The target is the Rhs protein of Enterobacterales, annotated as a type IV secretion protein; the sequence used may represent a single domain. Its modelled site combines loops rich in aromatic and aliphatic side chains with neighbouring strands and a helical stretch. The binder is a nanobody of 120 residues.

Target sequence: MQEGTLRLLTSGELRLARELFHDAINYAKVWIHCDSYLPFGLQQPQRVMAPNGEIYFRSYNYCADFSLADIVRQHLFMHEMTHVWQFQKSYNVRLHGLFFL

Starting nanobody: QVQLVESGGGMVQPGGSLRLSCAASGFTFSDYPMSWVRRAPGKGPEWVSTINSIGDYTSYADSVKGRFTISRDNAKNTLYLQMNSLKPEDTALYYCATAGSRRGRKDHHWGQGTQVTVSS

This is the structural model for those sequences.
Amino acid sequence: MQEGTLRLLTSGELRLARELFHDAINYAKVWIHCDSYLPFGLQQPQRVMAPNGEIYFRSYNYCADFSLADIVRQHLFMHEMTHVWQFQKSYNVRLHGLFFL
Amino acid sequence: QVQLVESGGGMVQPGGSLRLSCAASGFTFSDYPMSWVRRAPGKGPEWVSTINSIGDYTSYADSVKGRFTISRDNAKNTLYLQMNSLKPEDTALYYCATAGSRRGRKDHHWGQGTQVTVSS
């Protein structure tokens, strides 16, 4: 697997995510990376990171379409989508916070 | 011209504290997640800590958890690392670096580093 690829969610991945999150996530902003989030390639091969609302897999866990993968990888994908949801919710609160302080 | 300039390193006794700063210019600092990475003599780079672009997610290497605190001030374009309870094994050249990538581009930038030496 060649790292450095970047893509949006597949239609199957959108269907999976919508079952739990519905329209609470802006899916057009969700990018899937096969790459290290950390500089110098320091993201451990098995570690998945989603700290900025985009998901970073190393080639170890990456799938071109998680909706076609086994159940373990589908659960991994959905877990990371929870972090995406948390980031987008936190970001919206920070935007609104400018008006309440 | 992208620049990251680390400062605040120095010599300190075990148990001491230092605060590192990283001044950023030449790019929109608030759009970038940031990391501290260190390199001890004769060793490869070791990740220390990461903070996301808005500052509400931080993570740390196990070796520094509870002792180091990463923070950022997006209004001042500055990244910080507060280092407490320093140990001789924290001796290293500390770099700040951008984290994350987009569209397959390797947009990681890093500074020249600031030396931290912890010796008894």

All structures and binding effects here are computed rather than measured. Numbering runs sequentially along each chain and follows no antibody scheme. Each variant is built from and compared with the reference, the best design so far, which is initially the starting nanobody.

Lysine in place of Ser35, in the binder's CDR1, is predicted to be detrimental to binding. Neither version has a reliable placement on the target, so contacts cannot explain the loss. A long, charged side chain may be hard to accommodate where a small serine sits.

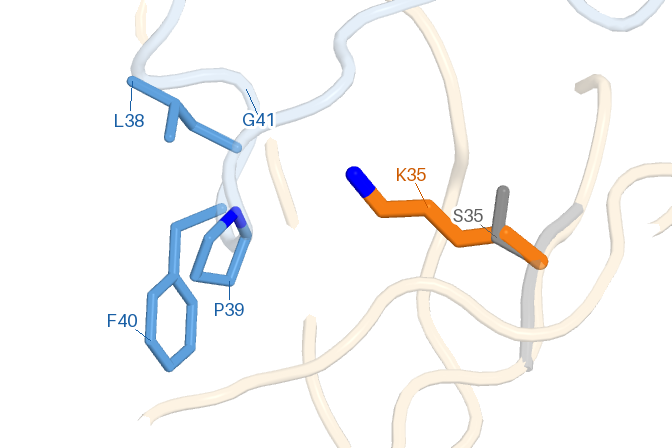
Lysine (orange) in place of Ser35 (gray), with target Leu38, Pro39, Phe40 and Gly41 in blue and the old binder laid onto the new pose. Here and below, any dashes link polar atoms that lie close in one sampled model; the text goes by what most predictions agree on, which may be fewer bonds.

With glutamine in place of Lys106, in CDR3, the binder is expected to bind about as well as the reference. The lysine's position against the target is uncertain, and the glutamine finds no consistent partner. Removing this positive charge seems to matter little.

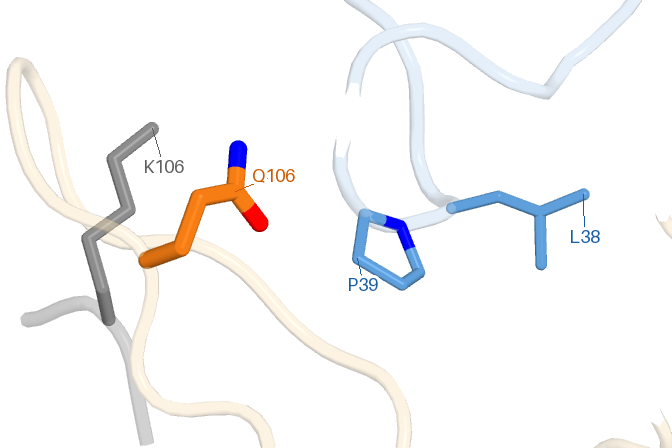
Glutamine in place of Lys106, superimposed, with target Leu38 and Pro39.

For predicted binding, aspartate in place of His108, in CDR3, is neutral. The histidine has no dependable contacts to compare, while the aspartate lies against target Pro39 and Phe40 and hydrogen bonds to the Phe40 backbone. The cost of bringing a charge beside a nonpolar patch may offset that bond.

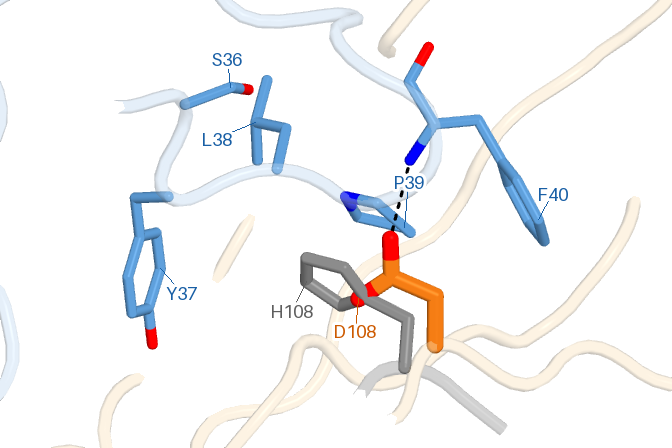
Aspartate in place of His108, with the target segment from Ser36 to Phe40.

In silico, alanine in place of Pro33, in CDR1, should leave affinity about the same. The proline cannot be placed reliably, whereas the alanine rests against target Tyr37. A methyl group on that aromatic residue apparently adds too little to matter.

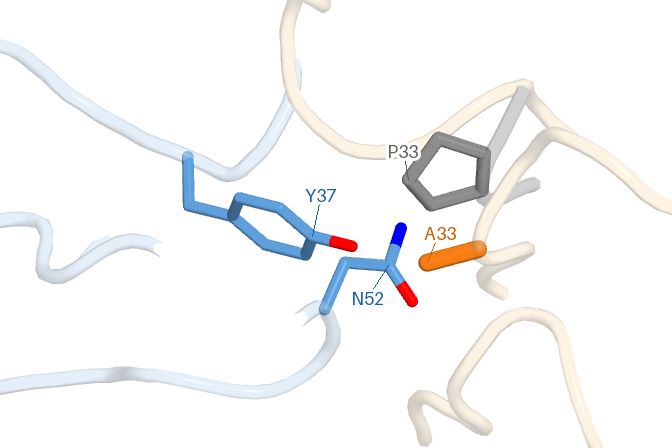
Alanine in place of Pro33, with target Tyr37 and Asn52.

Given isoleucine in place of Asn52, in CDR2, the binder is predicted to bind less tightly. Its pose is uncertain before and after. The mutation removes an amide that can donate and accept hydrogen bonds, a possible cause that no contact here confirms.

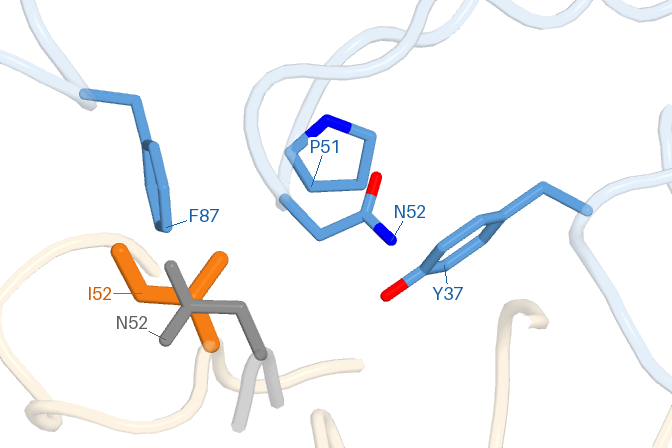
Isoleucine in place of binder Asn52, with target Tyr37, Pro51, Asn52 and Phe87.

On tyrosine in place of Arg102, in CDR3, the computed verdict is neutral. The arginine's partners are unresolved, and the tyrosine only grazes target Glu54, which suggests that its ring finds little surface to cover.

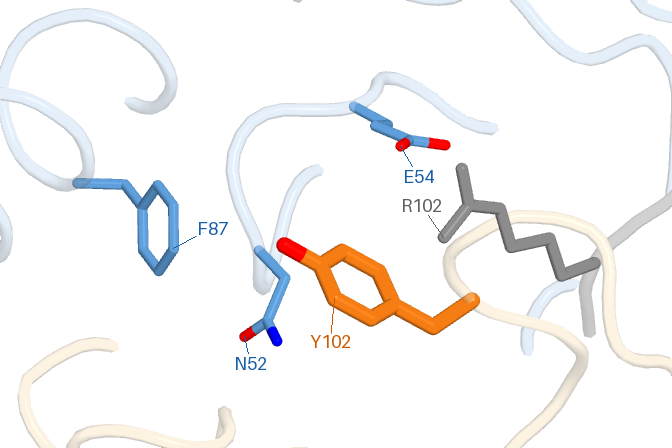
Tyrosine in place of Arg102, superimposed, with target Asn52, Glu54 and Phe87.

Arginine in place of Ile54, in CDR2, is predicted to be neutral for binding. Exchanging a branched hydrocarbon for a long cation is a substantial chemical change, but neither version docks convincingly, and the lack of effect is unexplained.

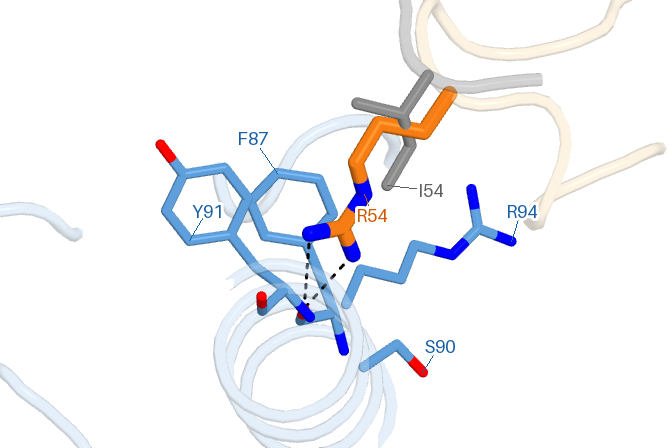
Arginine in place of Ile54, with target Phe87, Ser90, Tyr91 and Arg94.

With leucine in place of Gly100, in CDR3, modelled binding is much like that of the reference. The glycine has no trustworthy placement, and the leucine makes no lasting contact with the target, so its added nonpolar surface appears to go unused.

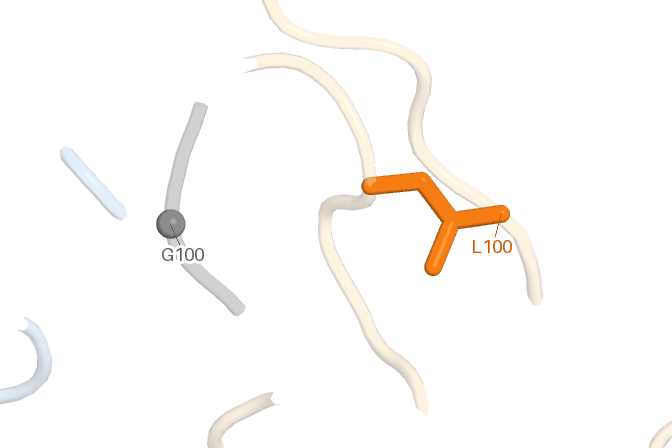
Leucine in place of Gly100, superimposed, with no target residue near enough to be drawn.

For predicted binding, phenylalanine in place of the binder's Asn52 is detrimental. Again, neither pose is reliable enough to supply contacts. With both an aliphatic and an aromatic replacement faring worse, this CDR2 position seems to prefer a small polar side chain.

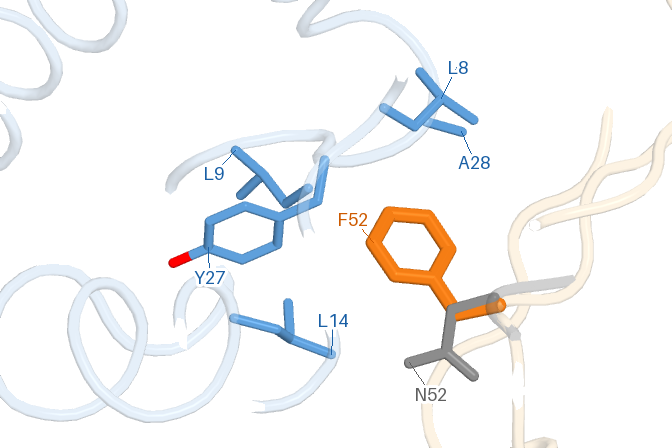
Phenylalanine in place of binder Asn52, superimposed, with target Leu8, Leu9, Leu14, Tyr27 and Ala28.

In silico, threonine in place of Ser101, in CDR3, should not appreciably alter affinity. The mutation keeps the hydroxyl and adds a methyl group. Neither version settles clearly on the target, so there are no contacts to interpret.

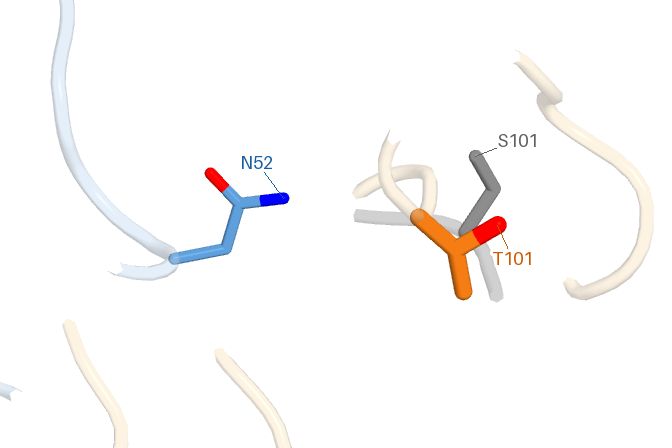
Threonine in place of Ser101, superimposed, with target Asn52.

Given leucine in place of Pro33, the binder is expected to bind about as tightly as the reference. The pose remains unresolved. Taken with the alanine variant, this suggests that nonpolar replacements at this CDR1 position offer little, whether small or large.

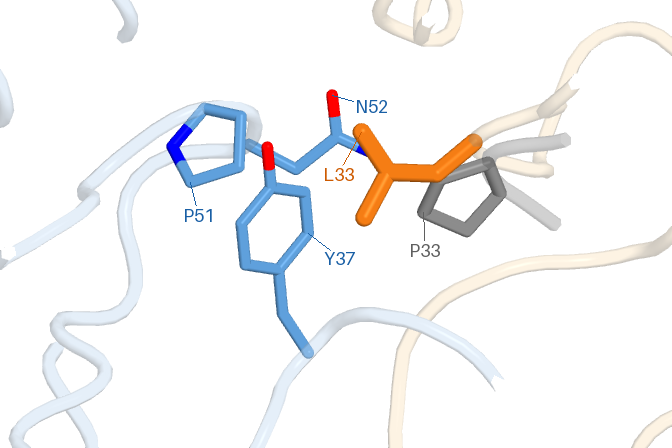
Leucine in place of Pro33, with target Tyr37, Pro51 and Asn52.

On asparagine in place of His108, the computed verdict is neutral. Unlike aspartate at this CDR3 position, asparagine leaves the binder without a well-defined pose. Neither improves on histidine, and the starting nanobody is still the reference.

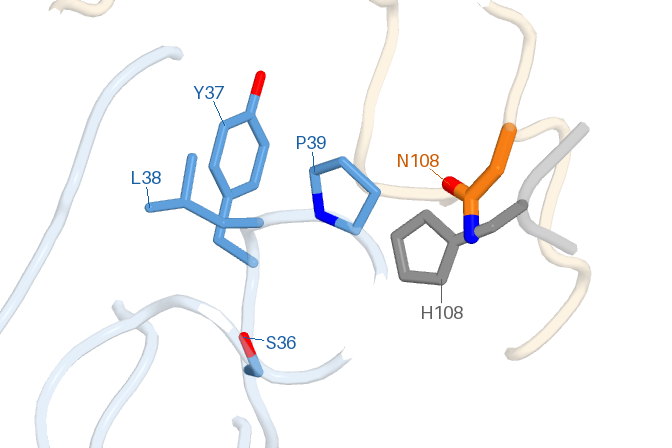
Asparagine in place of His108, with target Ser36, Tyr37, Leu38 and Pro39.

Serine in place of Asp56, in CDR2, is predicted to be beneficial for binding. Where the aspartate version has no reliable placement, the serine lightly brushes Phe87 and Ser90 on the target's helix. So faint a contact hardly explains the gain, which may come from removing a carboxylate that is costly to desolvate there. This variant becomes the reference, and Ser56 is carried forward.

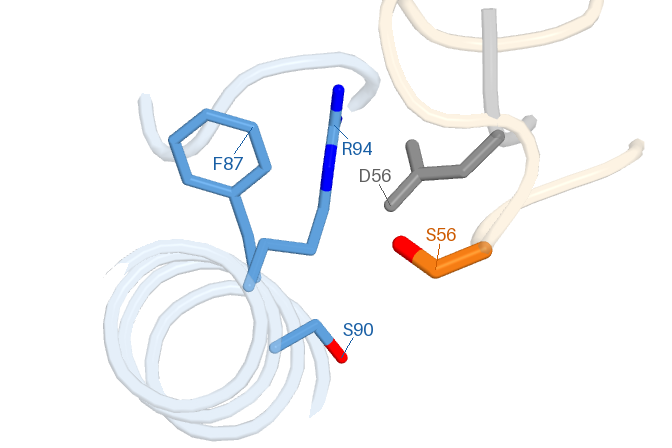
Serine in place of Asp56, with target Phe87, Ser90 and Arg94.

With threonine in place of Ser59, also in CDR2, the binder is modelled to bind more tightly. Both residues hydrogen bond to target Arg47, and elsewhere the binder's Trp47 loses its contact with target Met49. The contacts therefore do not account for the improvement, though threonine's branched side chain may hold the hydroxyl in a more favorable orientation. Thr59 joins Ser56 in the reference.

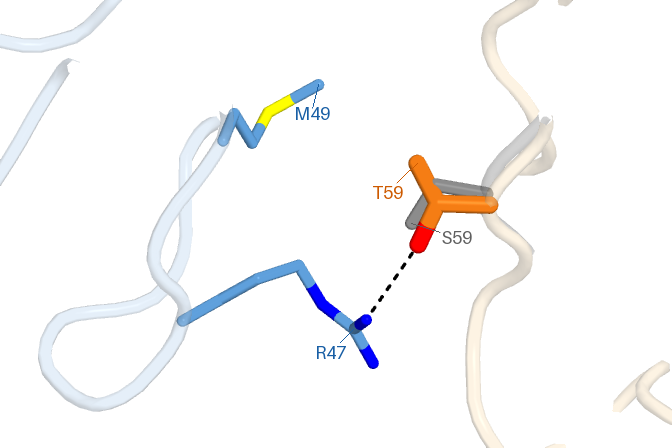
Threonine in place of Ser59, with target Arg47 and Met49.

For predicted binding, glutamate in place of Arg102, in CDR3, is neutral. The arginine only skims target Glu54, and the glutamate makes similarly slight contact with target Tyr56. Since both charge reversal and the earlier tyrosine are tolerated, this position probably contributes little through its charge. Arginine stays.

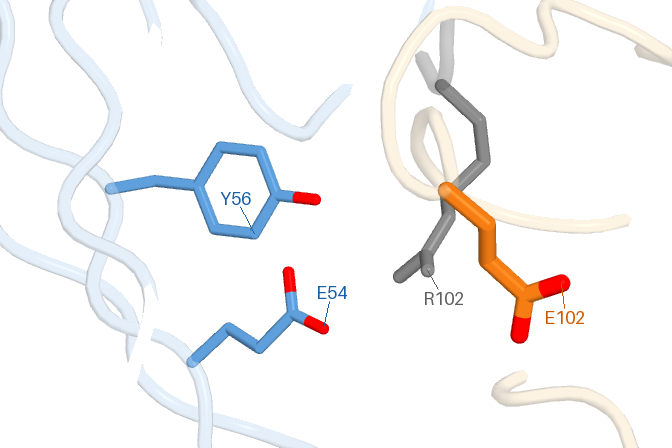
Glutamate in place of Arg102, with target Glu54 and Tyr56.

In silico, aspartate in place of Pro33, in CDR1, should raise affinity greatly. The proline sits against target Tyr37, Pro51 and Asn52; the aspartate keeps the packing with Tyr37 and hydrogen bonds to both Tyr37 and Asn52. The binder also shifts on the target. Its Ser35 now meets target Pro39, its Val37 meets target Phe40, and its Ile54 backbone hydrogen bonds to target Arg94. In exchange, binder Thr50 leaves target Met49, binder Asn52 stops packing against target Pro51, and the binder's Ser53 backbone loses a hydrogen bond to target Asn52.

The likely advantage is that a carboxylate can accept hydrogen bonds, which the side chains of proline, alanine and leucine cannot. However, alanine and leucine are assessed without Ser56 and Thr59, and the effect of the new bonds cannot be separated from that of the shift. Asp33 is carried into the reference.

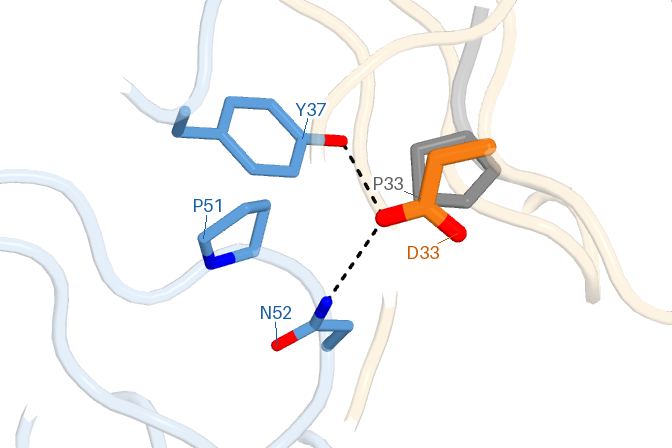
Aspartate in place of Pro33, with target Tyr37, Pro51 and Asn52.

Given proline in place of Gly100, in CDR3, the binder is predicted to bind less tightly. The glycine forms a backbone-to-backbone hydrogen bond with target Tyr37, whereas the proline merely leans on that residue. Binder His108 gains contact with target Pro39, but the hydrogen bonds from Asp33 to target Asn52 and from the Ser101 backbone to target Tyr56 disappear. Proline lacks an amide hydrogen and restricts the backbone, a likelier cause than bulk, since leucine is tolerated here in the starting nanobody. Glycine stays.

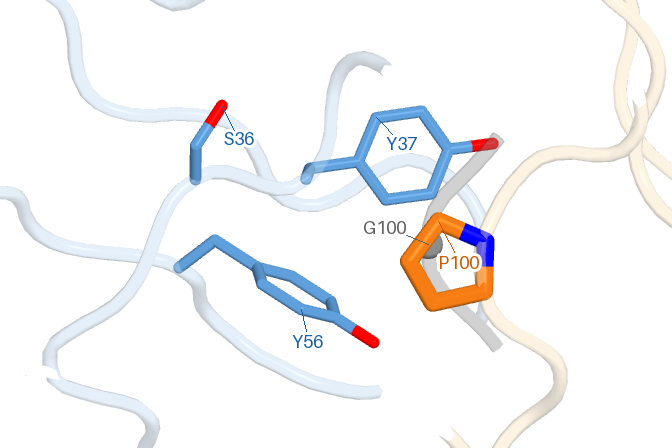
Proline in place of Gly100, with target Ser36, Tyr37 and Tyr56.

The best design of the series combines aspartate in place of Pro33, serine in place of Asp56 and threonine in place of Ser59. Its predicted binding ranks far above that of the start, although confidence in the modelled interface is only moderate.

Final nanobody: QVQLVESGGGMVQPGGSLRLSCAASGFTFSDYDMSWVRRAPGKGPEWVSTINSIGSYTTYADSVKGRFTISRDNAKNTLYLQMNSLKPEDTALYYCATAGSRRGRKDHHWGQGTQVTVSS

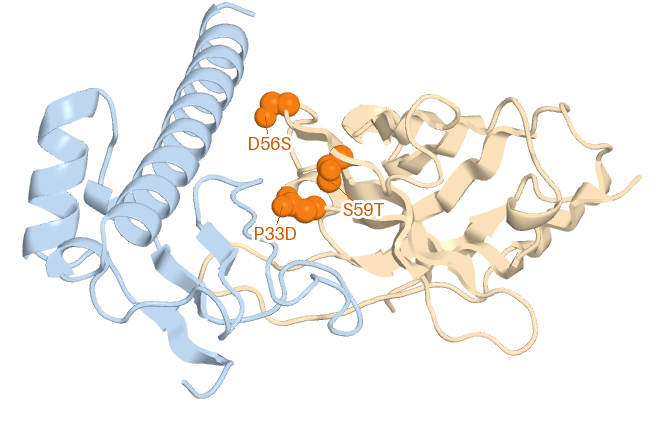
The whole final complex, with the target in pale blue, the binder in pale orange and the side chains of Asp33, Ser56 and Thr59 as orange spheres.

The predictions favor a binder that grips the target loop from Tyr37 to Leu42 with both hydrogen bonds and nonpolar packing. The clearest preference is for aspartate at binder position 33, bridging target Tyr37 and Asn52. Binder Gly100 adds a backbone bond to Tyr37, while Thr50 and Ala99 flank that tyrosine. Small side chains at binder positions 35 and 97 accommodate target Pro39, and the framework residues Val37, Trp47 and Trp110 between them cover target Leu38, Phe40 and Leu42, although no variant tests those framework contacts.

In CDR2, the predictions favor serine over aspartate at 56, threonine at 59 to engage target Arg47, and asparagine at 52, which in the final model hydrogen bonds to the backbone of target Pro51. Binder Tyr57 also meets that proline, and Ile54 lies along target Phe87, Ser90, Tyr91 and Arg94, though its neutral replacement by arginine leaves the need for a hydrophobic residue unproven. In CDR3, the backbones of Ser101 and Arg103 bond to target Tyr56 and Glu54 respectively, and Arg103 rests on target Leu6 and Trp31. Binder positions 101, 102, 106 and 108 tolerate the mutations tried. The choices to avoid, on these predictions, are lysine at 35, bulky hydrophobic residues at 52, a return to aspartate at 56 and proline at 100.